Substitutions in an antibody Fv modelled against an archaeal NifU family protein

The target was an archaeal NifU family protein, or possibly one domain of it. The site spanned helices, strands and loops and was rich in acidic residues. All structures and binding outcomes here were computed, and none was measured in an assay.

Target sequence: MAEVDREKILASVGPVQAVLDAHDGEVNIVSTEDGIISISLEGGCTGCSATPMTAMQIYYSLMKLEDVQDVVFLNGELPEYMRAFIDDKLNLEDED

Starting Fv: VH: EVKLLESGPGLVQPSQTLSLTCTVSGFSLRRRIISWVRQPPGKGLEWIAAIWRNGSTAYNSALKSRLSINRDTSKSQVFLKMNSLQTEDTAIYFCTRTFSRSAFDYWGPGTMVTVSS VL: DIQMTQSPPSLSASLGDKVTITCQASQDISSDFAWYQQKPGKAPRQLIRYASVLLLGTPSRFSGSGSGRDFSFSISNVASEDIASYYCLQTRRPNTFGAGTKLEIK

Computed backbone of the complex, before any changes:
């Protein structure tokens, strides 16, 4: 499977950059193998409520890319119910 | 409306090659993953192959040497080929889809394939 | 490959019982895991995704839990329409079904 361009990934998550910058946060792209983007959100405030919202925004943006097959957050930044919510939203947007 | 429909030969002889087609509608193959899952009569479900949104493929390791999955995105069709059929390959073959690794949300009705001389 | 060990292979329950089915993965799959129902002569139907998130239309008497390697599925207040086979599925690499559990009502 092909790797996904890391710069394309970072550009796609631009809307969340201000939140991450305010908390000295960083999107760490751990792997893009097989089109599965493994991400760790580093830095920022511990227990900050913005972390799940940031993860949702990243998931939504990246899952729109055709060469991205899935996105996983290695530190549990994206709760399962939020992931399921975004899946449903994206499915609705893609239905003809 | 999302639909998947399998088509195939019904009856085939041992050693022949199985060719199955999954025809889909209501979504783009460029945005969904399609898998084939089979079920021998009275037995459980067995995932056998997938084709990813970017056209990359994955196969059940026990069957990989006999399998090929391809697609034609412009015709909304996914194709499965299985070589060197044996009677143990007798099963209902389903095509099914997923958006991500969230699991299979839509299934075709399945097509019965009987391998018998 | 990831192996999925599903238990028990069959269950016999009375109406109103609570039943529990388990699956164990051969390696850590986080929550990349789902539960399916299959009634005789029909295609499977997804009940639960991400180990614990019910699909819309899944009755609330169904539940799923677990993460990592050990996963559990329960039906509270078993009804006659629950006669089916139930399968777990790991979706991490790439997919493996459990062997299934046939539920019968006595």
């Amino acid at each position: 499977m092909a790797e996904v361009d890391r710069e394309k990934i970072l550009a796609s998550v631009g809307p969340v950059q201000a939140v991450l910058d305010a908390h000295d946060g960083e999107v760490n792209i751990v792997s893009t193998e097989d089109g599965i983007i493994s991400i760790s959100l580093e830095g920022g405030c511990t227990g900050c409520s913005a972390t799940p919202m940031t993860a949702m925004q990243i998931y939504y943006s990246l899952m729109k890319l055709e060469d991205v097959q899935d996105v996983v957050f290695l530190n549990g930044e994206l709760p399962e119910y939020m992931r399921a919510f975004i899946d449903d939203k994206l499915n609705l947007e893609d239905e003809d | 409306e999302v639909k998947l429909l399998e088509s195939g030969p019904g009856l085939v002889q041992p050693s022949q090659t199985l060719s199955l087609t999954c025809t889909v509608s209501g979504f783009s193959l460029r945005r969904r993953i399609i898998s084939w899952v089979r079920q021998p009569p009275g037995k459980g479900l067995e995932w056998i192959a997938a084709i990813w949104r970017n056209g990359s493929t994955a196969y059940n390791s026990a069957l990989k040497s006999r399998l090929s999955i391809n697609r034609d995105t412009s015709k909304s069709q996914v194709f499965l080929k299985m070589n060197s059929l044996q009677t143990e390959d007798t099963a209902i073959y389903f095509c099914t889809r997923t958006f991500s690794r969230s699991a299979f949300d839509y299934w075709g009705p399945g097509t019965m394939v009987t391998v018998s001389s | 490959d990831i192996q999925m060990t599903q238990s028990p292979p069959s269950l016999s329950a009375s109406l109103g019982d609570k039943v529990t089915i388990t699956c164990q993965a051969s390696q850590d799959i986080s929550s990349d895991f789902a539960w399916y129902q299959q009634k005789p002569g029909k295609a499977p139907r997804q009940l639960i995704r991400y180990a614990s998130v019910l699909l819309l239309g899944t009755p609330s008497r169904f539940s799923g839990s677990g993460s990592g390697r050990d996963f559990s599925f329960s039906i509270s207040n078993v009804a006659s329409e629950d006669i089916a086979s139930y399968y777990c599925l790991q979706t991490r690499r790439p997919n493996t079904f459990g062997a299934g559990t046939k539920l019968e009502i006595k």

Binder residues carry H: for the heavy chain or L: for the light chain, numbered sequentially along each; unprefixed residues belong to the target. The starting design served as the first running best.

H:Ser100Ala altered a CDR-H3 serine that only grazed Tyr59, Met63, Gln69, Asp70 and Asp87. Predicted binding moved neither up nor down. Alanine packed against Asp70, while H:Arg31 lost its hydrogen bond to the Lys64 backbone. The serine hydroxyl appeared dispensable.

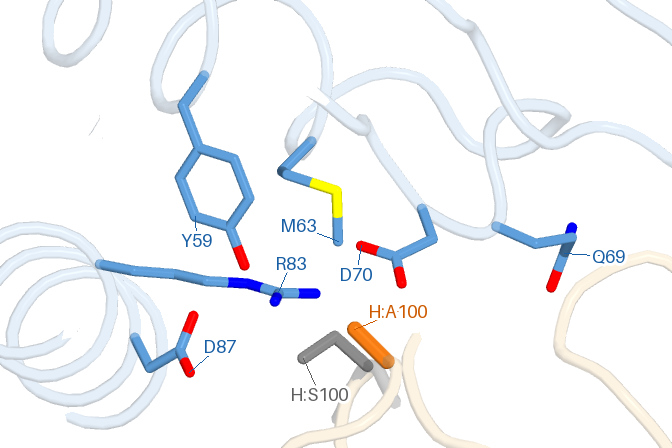
H:Ser100Ala near Met63, Gln69 and Asp70, with the old side chain in gray, the new one in orange and target residues in blue. Each close-up shows one of several predicted models, with close polar atoms joined by dashes; the discussion ignores those that don't recur across predictions.

L:Tyr50Leu replaced a CDR-L2 tyrosine that lay against Glu80, Arg83, Ala84 and Asp87 and hydrogen-bonded to Arg83 and Asp87. The binder was predicted to bind far worse. No reliable pose emerged, so new contacts could not be assigned. Leucine lacks both the flat ring and the hydroxyl, which probably suited this polar helical surface together.

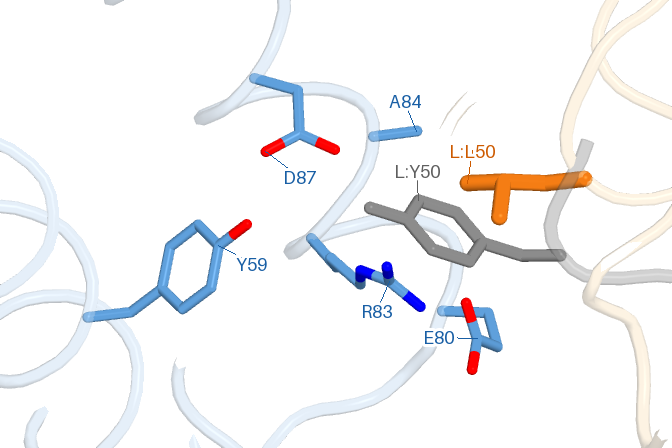
L:Tyr50Leu with Glu80, Arg83, Ala84 and Asp87.

H:Arg53Lys changed a CDR-H2 arginine that hydrogen-bonded to the backbones of Val68 and Gln69 and packed on Gln69. The mutant bound with about the same tightness in the model. Lysine lost only the side-chain bond to the Gln69 backbone, suggesting that either long, basic donor could serve here.

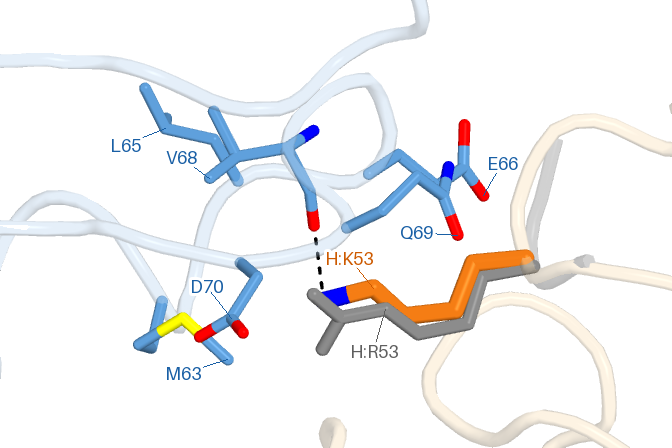
H:Arg53Lys with Glu66, Val68 and Gln69.

L:Val53His exchanged a CDR-L2 valine that nestled against Glu80, Tyr81 and Ala84. Predicted binding went down. Histidine retained only the Tyr81 contact, although H:Asn54 gained a hydrogen bond to Gln69. The larger, more polar ring probably fitted this patch less well than compact valine.

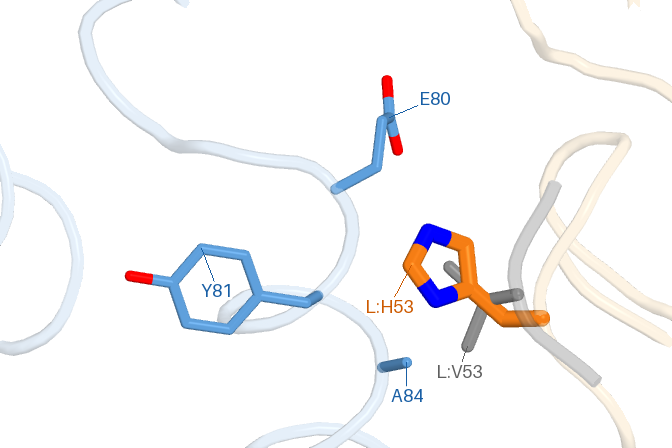
L:Val53His with Glu80, Tyr81 and Ala84.

H:Arg30Lys involved a CDR-H1 arginine that just brushed Glu66. The binder was expected to bind about as well as before. Lysine made the same marginal contact and preserved the charge, so little had changed.

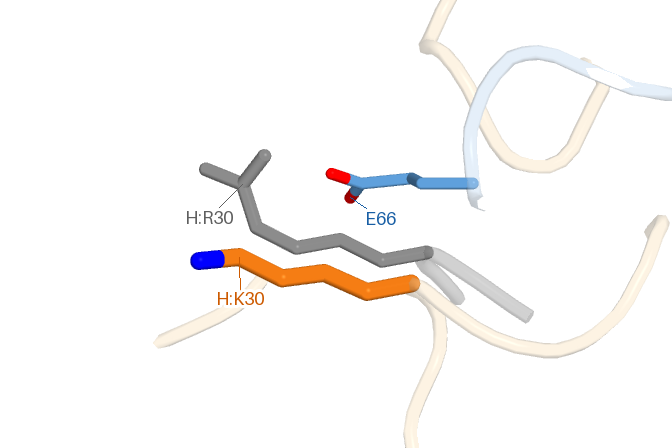
H:Arg30Lys beside Glu66.

H:Arg32Lys replaced a CDR-H1 arginine that packed on Asn91 and Asp94, with a hydrogen bond to the former and a salt bridge to the latter. This sequence was predicted to bind more tightly and became the running best. Lysine kept both polar interactions with less packing, and H:Arg31 gained a hydrogen bond to the Met63 backbone. The slimmer cation may have let the loop settle more favorably.

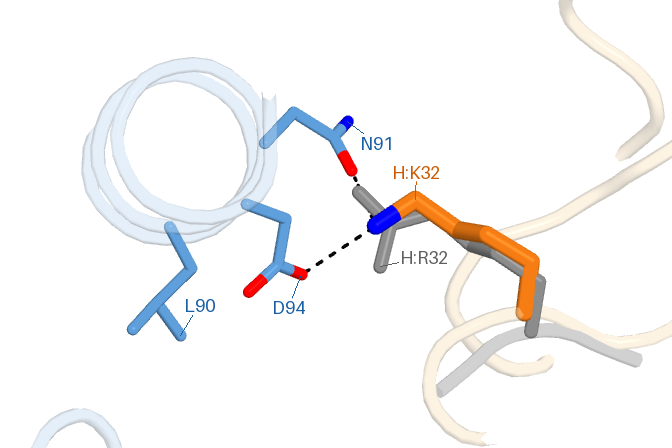
H:Arg32Lys with Leu90, Asn91 and Asp94.

H:Phe99Asp, made on that new background, removed a CDR-H3 ring that rested on Met63, Asp87 and Leu90. Predicted binding fell sharply, and the complex could not be modelled with confidence. Aspartate would have put a negative charge against two hydrophobic side chains and close to Asp87, probably incurring both desolvation and repulsion.

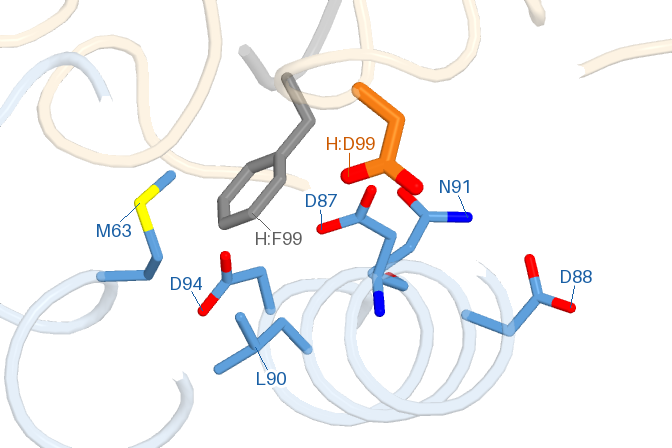
H:Phe99Asp with Met63, Asp87 and Leu90.

H:Arg31Leu changed a CDR-H1 arginine that hydrogen-bonded to the Met63 and Lys64 backbones, packed on Lys64 and Asp94, and formed a salt bridge with Asp94. The binder ended up binding worse in the prediction. Leucine kept only the packing on Asp94, and H:Arg53 lost contacts with Gln69. A hydrocarbon side chain could supply neither charge nor hydrogen bonds, which likely explained the decline.

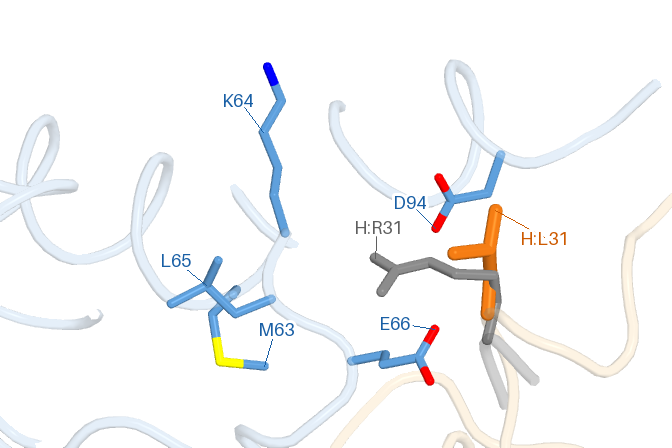
H:Arg31Leu with Met63, Lys64 and Asp94.

H:Lys32Pro replaced the recently introduced lysine, which engaged Asn91 and Asp94. The mutant was predicted to bind much more loosely. Proline scarcely reached Asp94, and a new hydrogen bond from H:Ser100 to Asp70 did not compensate. Unlike arginine and lysine, proline offered no positive charge, and it may also have distorted the loop.

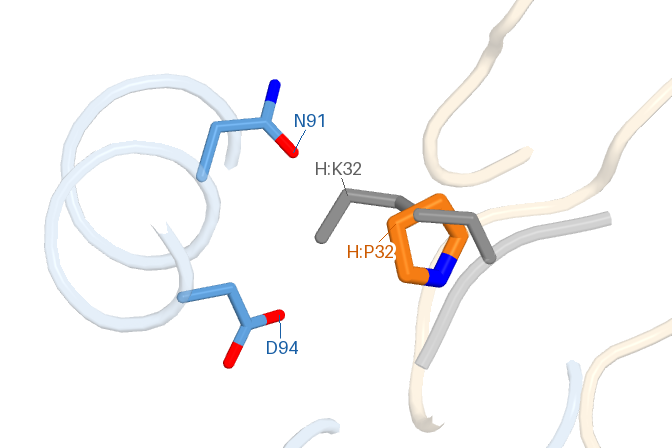
H:Lys32Pro with Asn91 and Asp94.

H:Arg97Thr altered an arginine at the base of CDR-H3 that had only slight contact with Asn91. Computed binding dropped steeply. Threonine made no consistent target contact, the salt bridges from H:Lys32 to Asp94 and H:Arg101 to Asp70 disappeared, and H:Arg31 lost its bond to the Lys64 backbone. These scattered losses suggested that the arginine supported the loop conformations, or contributed charge toward an acidic target.

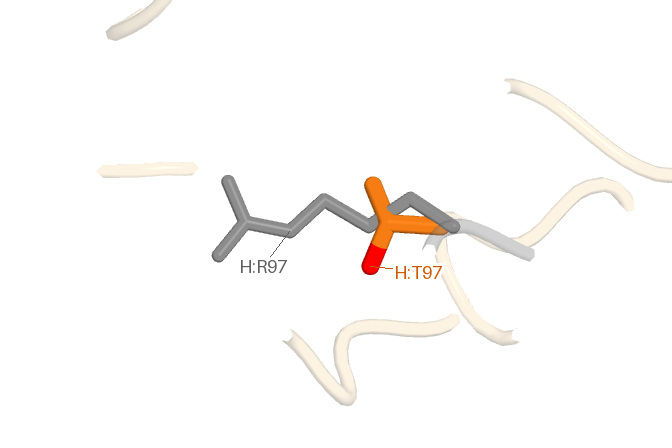
H:Arg97Thr, with the old binder laid onto the new pose and no target residue close enough to be drawn.

H:Trp52Asn shrank a CDR-H2 tryptophan that, in the running best, packed on Gln69. The binder was predicted to fare about as well as before. Asparagine still reached Gln69, while L:Asp32 came near the like-charged Asp70. The large ring seemed unnecessary for this contact.

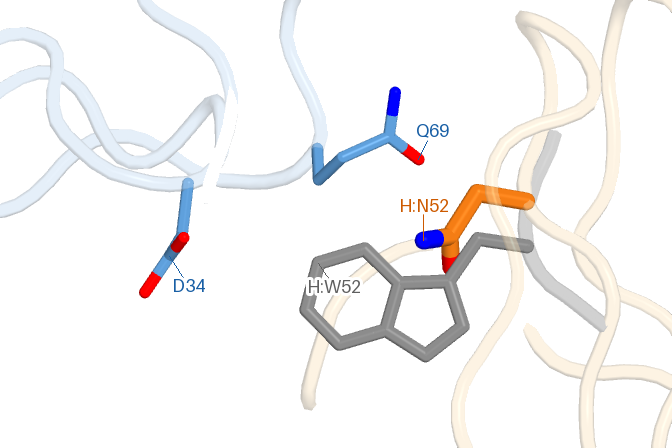
H:Trp52Asn with Asp34 and Gln69.

L:Asp32Gln neutralized a CDR-L1 aspartate that formed a salt bridge with Arg83. The resulting sequence bound more loosely in the model. Glutamine hydrogen-bonded to Asp70 instead, H:Arg101 lost its salt bridge to Asp70, and H:Arg53 lost contacts with Gln69. New contacts from H:Asn54 to Glu66 and Asp67, and from H:Lys32 to the Asn91 backbone, apparently could not offset the two lost ion pairs.

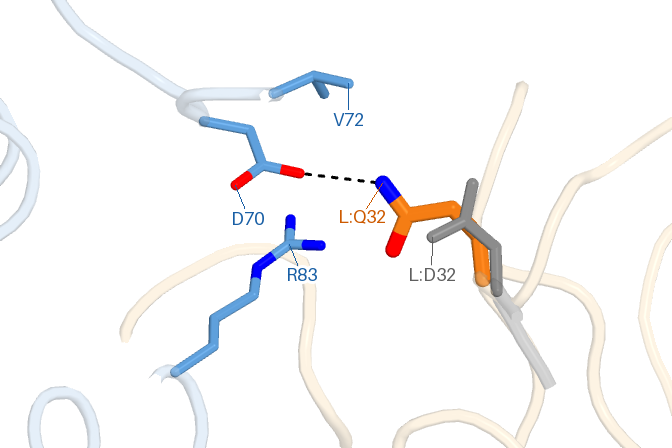
L:Asp32Gln with Asp70, Val72 and Arg83.

H:Phe99Leu returned to the ring seated on Met63, Asp87 and Leu90. Predicted binding went up, and this mutant, which retained H:Arg32Lys, became the running best. Leucine packed on the same residues, while H:Arg53 stopped packing on Gln69. The contacts did not explain the gain, though a smaller aliphatic group may have fitted better. Together with the aspartate result, this suggested a need for hydrophobicity rather than aromaticity.

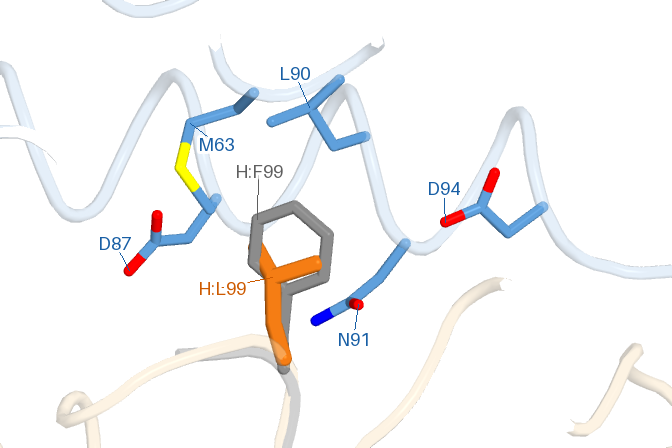
H:Phe99Leu with Met63, Asp87 and Leu90.

H:Trp52Tyr changed the tryptophan, which in the updated running best touched both Met1 and Gln69. The binder was expected to bind about equally well. Tyrosine kept only the Gln69 contact. As with asparagine, the result pointed to a tolerant position, and Met1 seemed to contribute little.

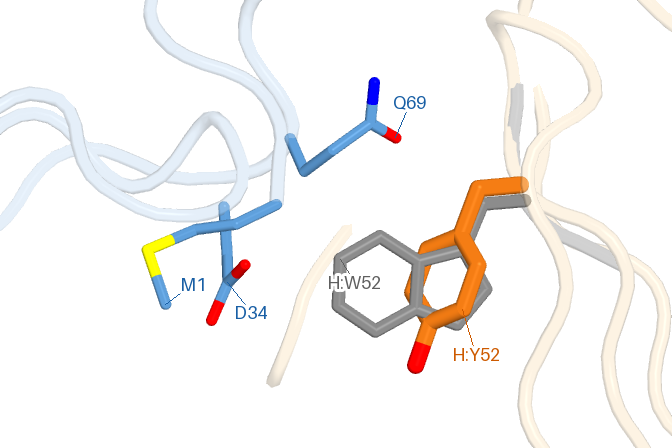
H:Trp52Tyr with Met1, Asp34 and Gln69.

H:Ile33Phe enlarged a CDR-H1 residue that had no persistent contact with the target. Predicted tightness was essentially unchanged. Phenylalanine reached Gln69, and H:Arg53 gained packing on Met63. Added contact beside a polar loop residue was apparently worth little.

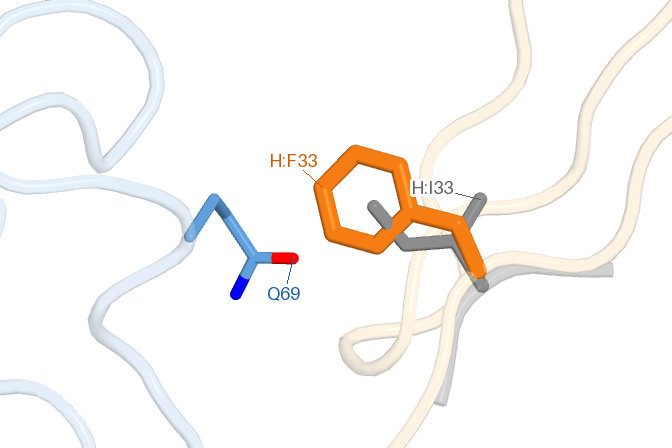
H:Ile33Phe beside Gln69.

H:Ser100Ala was retested on the current background, where the serine packed against Asp70. Predicted binding again showed no clear shift. Alanine preserved that contact, consistent with either small side chain being sufficient.

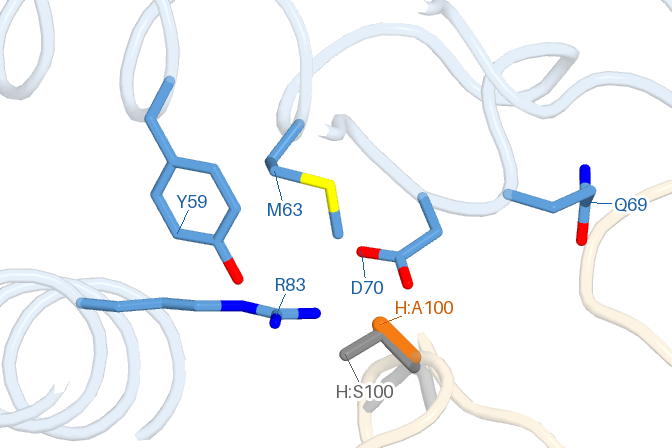
H:Ser100Ala with Met63, Gln69 and Asp70.

The best design overall carried H:Arg32Lys + H:Phe99Leu and was predicted to bind far better than the starting Fv. Its confidently modelled interface also included a salt bridge from H:Arg30 to Glu66, packing of H:Val2 on Glu95, and a backbone hydrogen bond between H:Gly26 and Asp96.

Final Fv: VH: EVKLLESGPGLVQPSQTLSLTCTVSGFSLRRKIISWVRQPPGKGLEWIAAIWRNGSTAYNSALKSRLSINRDTSKSQVFLKMNSLQTEDTAIYFCTRTLSRSAFDYWGPGTMVTVSS VL: DIQMTQSPPSLSASLGDKVTITCQASQDISSDFAWYQQKPGKAPRQLIRYASVLLLGTPSRFSGSGSGRDFSFSISNVASEDIASYYCLQTRRPNTFGAGTKLEIK

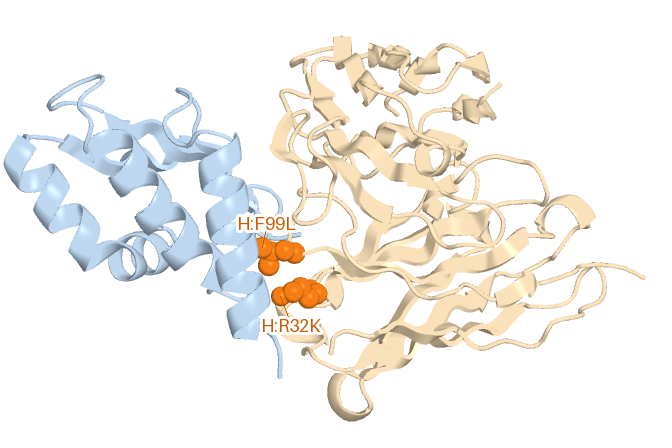
The final complex, with the target in pale blue, the binder in pale orange and the side chains that differ from the start as orange spheres.

Overall, the predictions favored a hydrophobic contact surrounded by matched charges. Position H:99 needed a nonpolar side chain against Met63 and Leu90, with leucine preferred. Asp94 called for basic residues, arginine at H:31 and preferably lysine at H:32, and H:Arg97 mattered despite making little direct contact. On the light chain, the predictions favored tyrosine at L:50 across Arg83 and Asp87, compact valine at L:53, and an acid at L:32 to pair with Arg83. The salt bridges from H:Arg101 to Asp70 and L:Arg49 to Asp88 were present in both the starting and final designs, but neither residue was varied. Positions H:30, H:33, H:52, H:53 and H:100 tolerated the substitutions tried without clear benefit. The changes to avoid were an acid at H:99, proline at H:32, leucine at L:50, histidine at L:53, and loss of the charge at H:31, H:97 or L:32.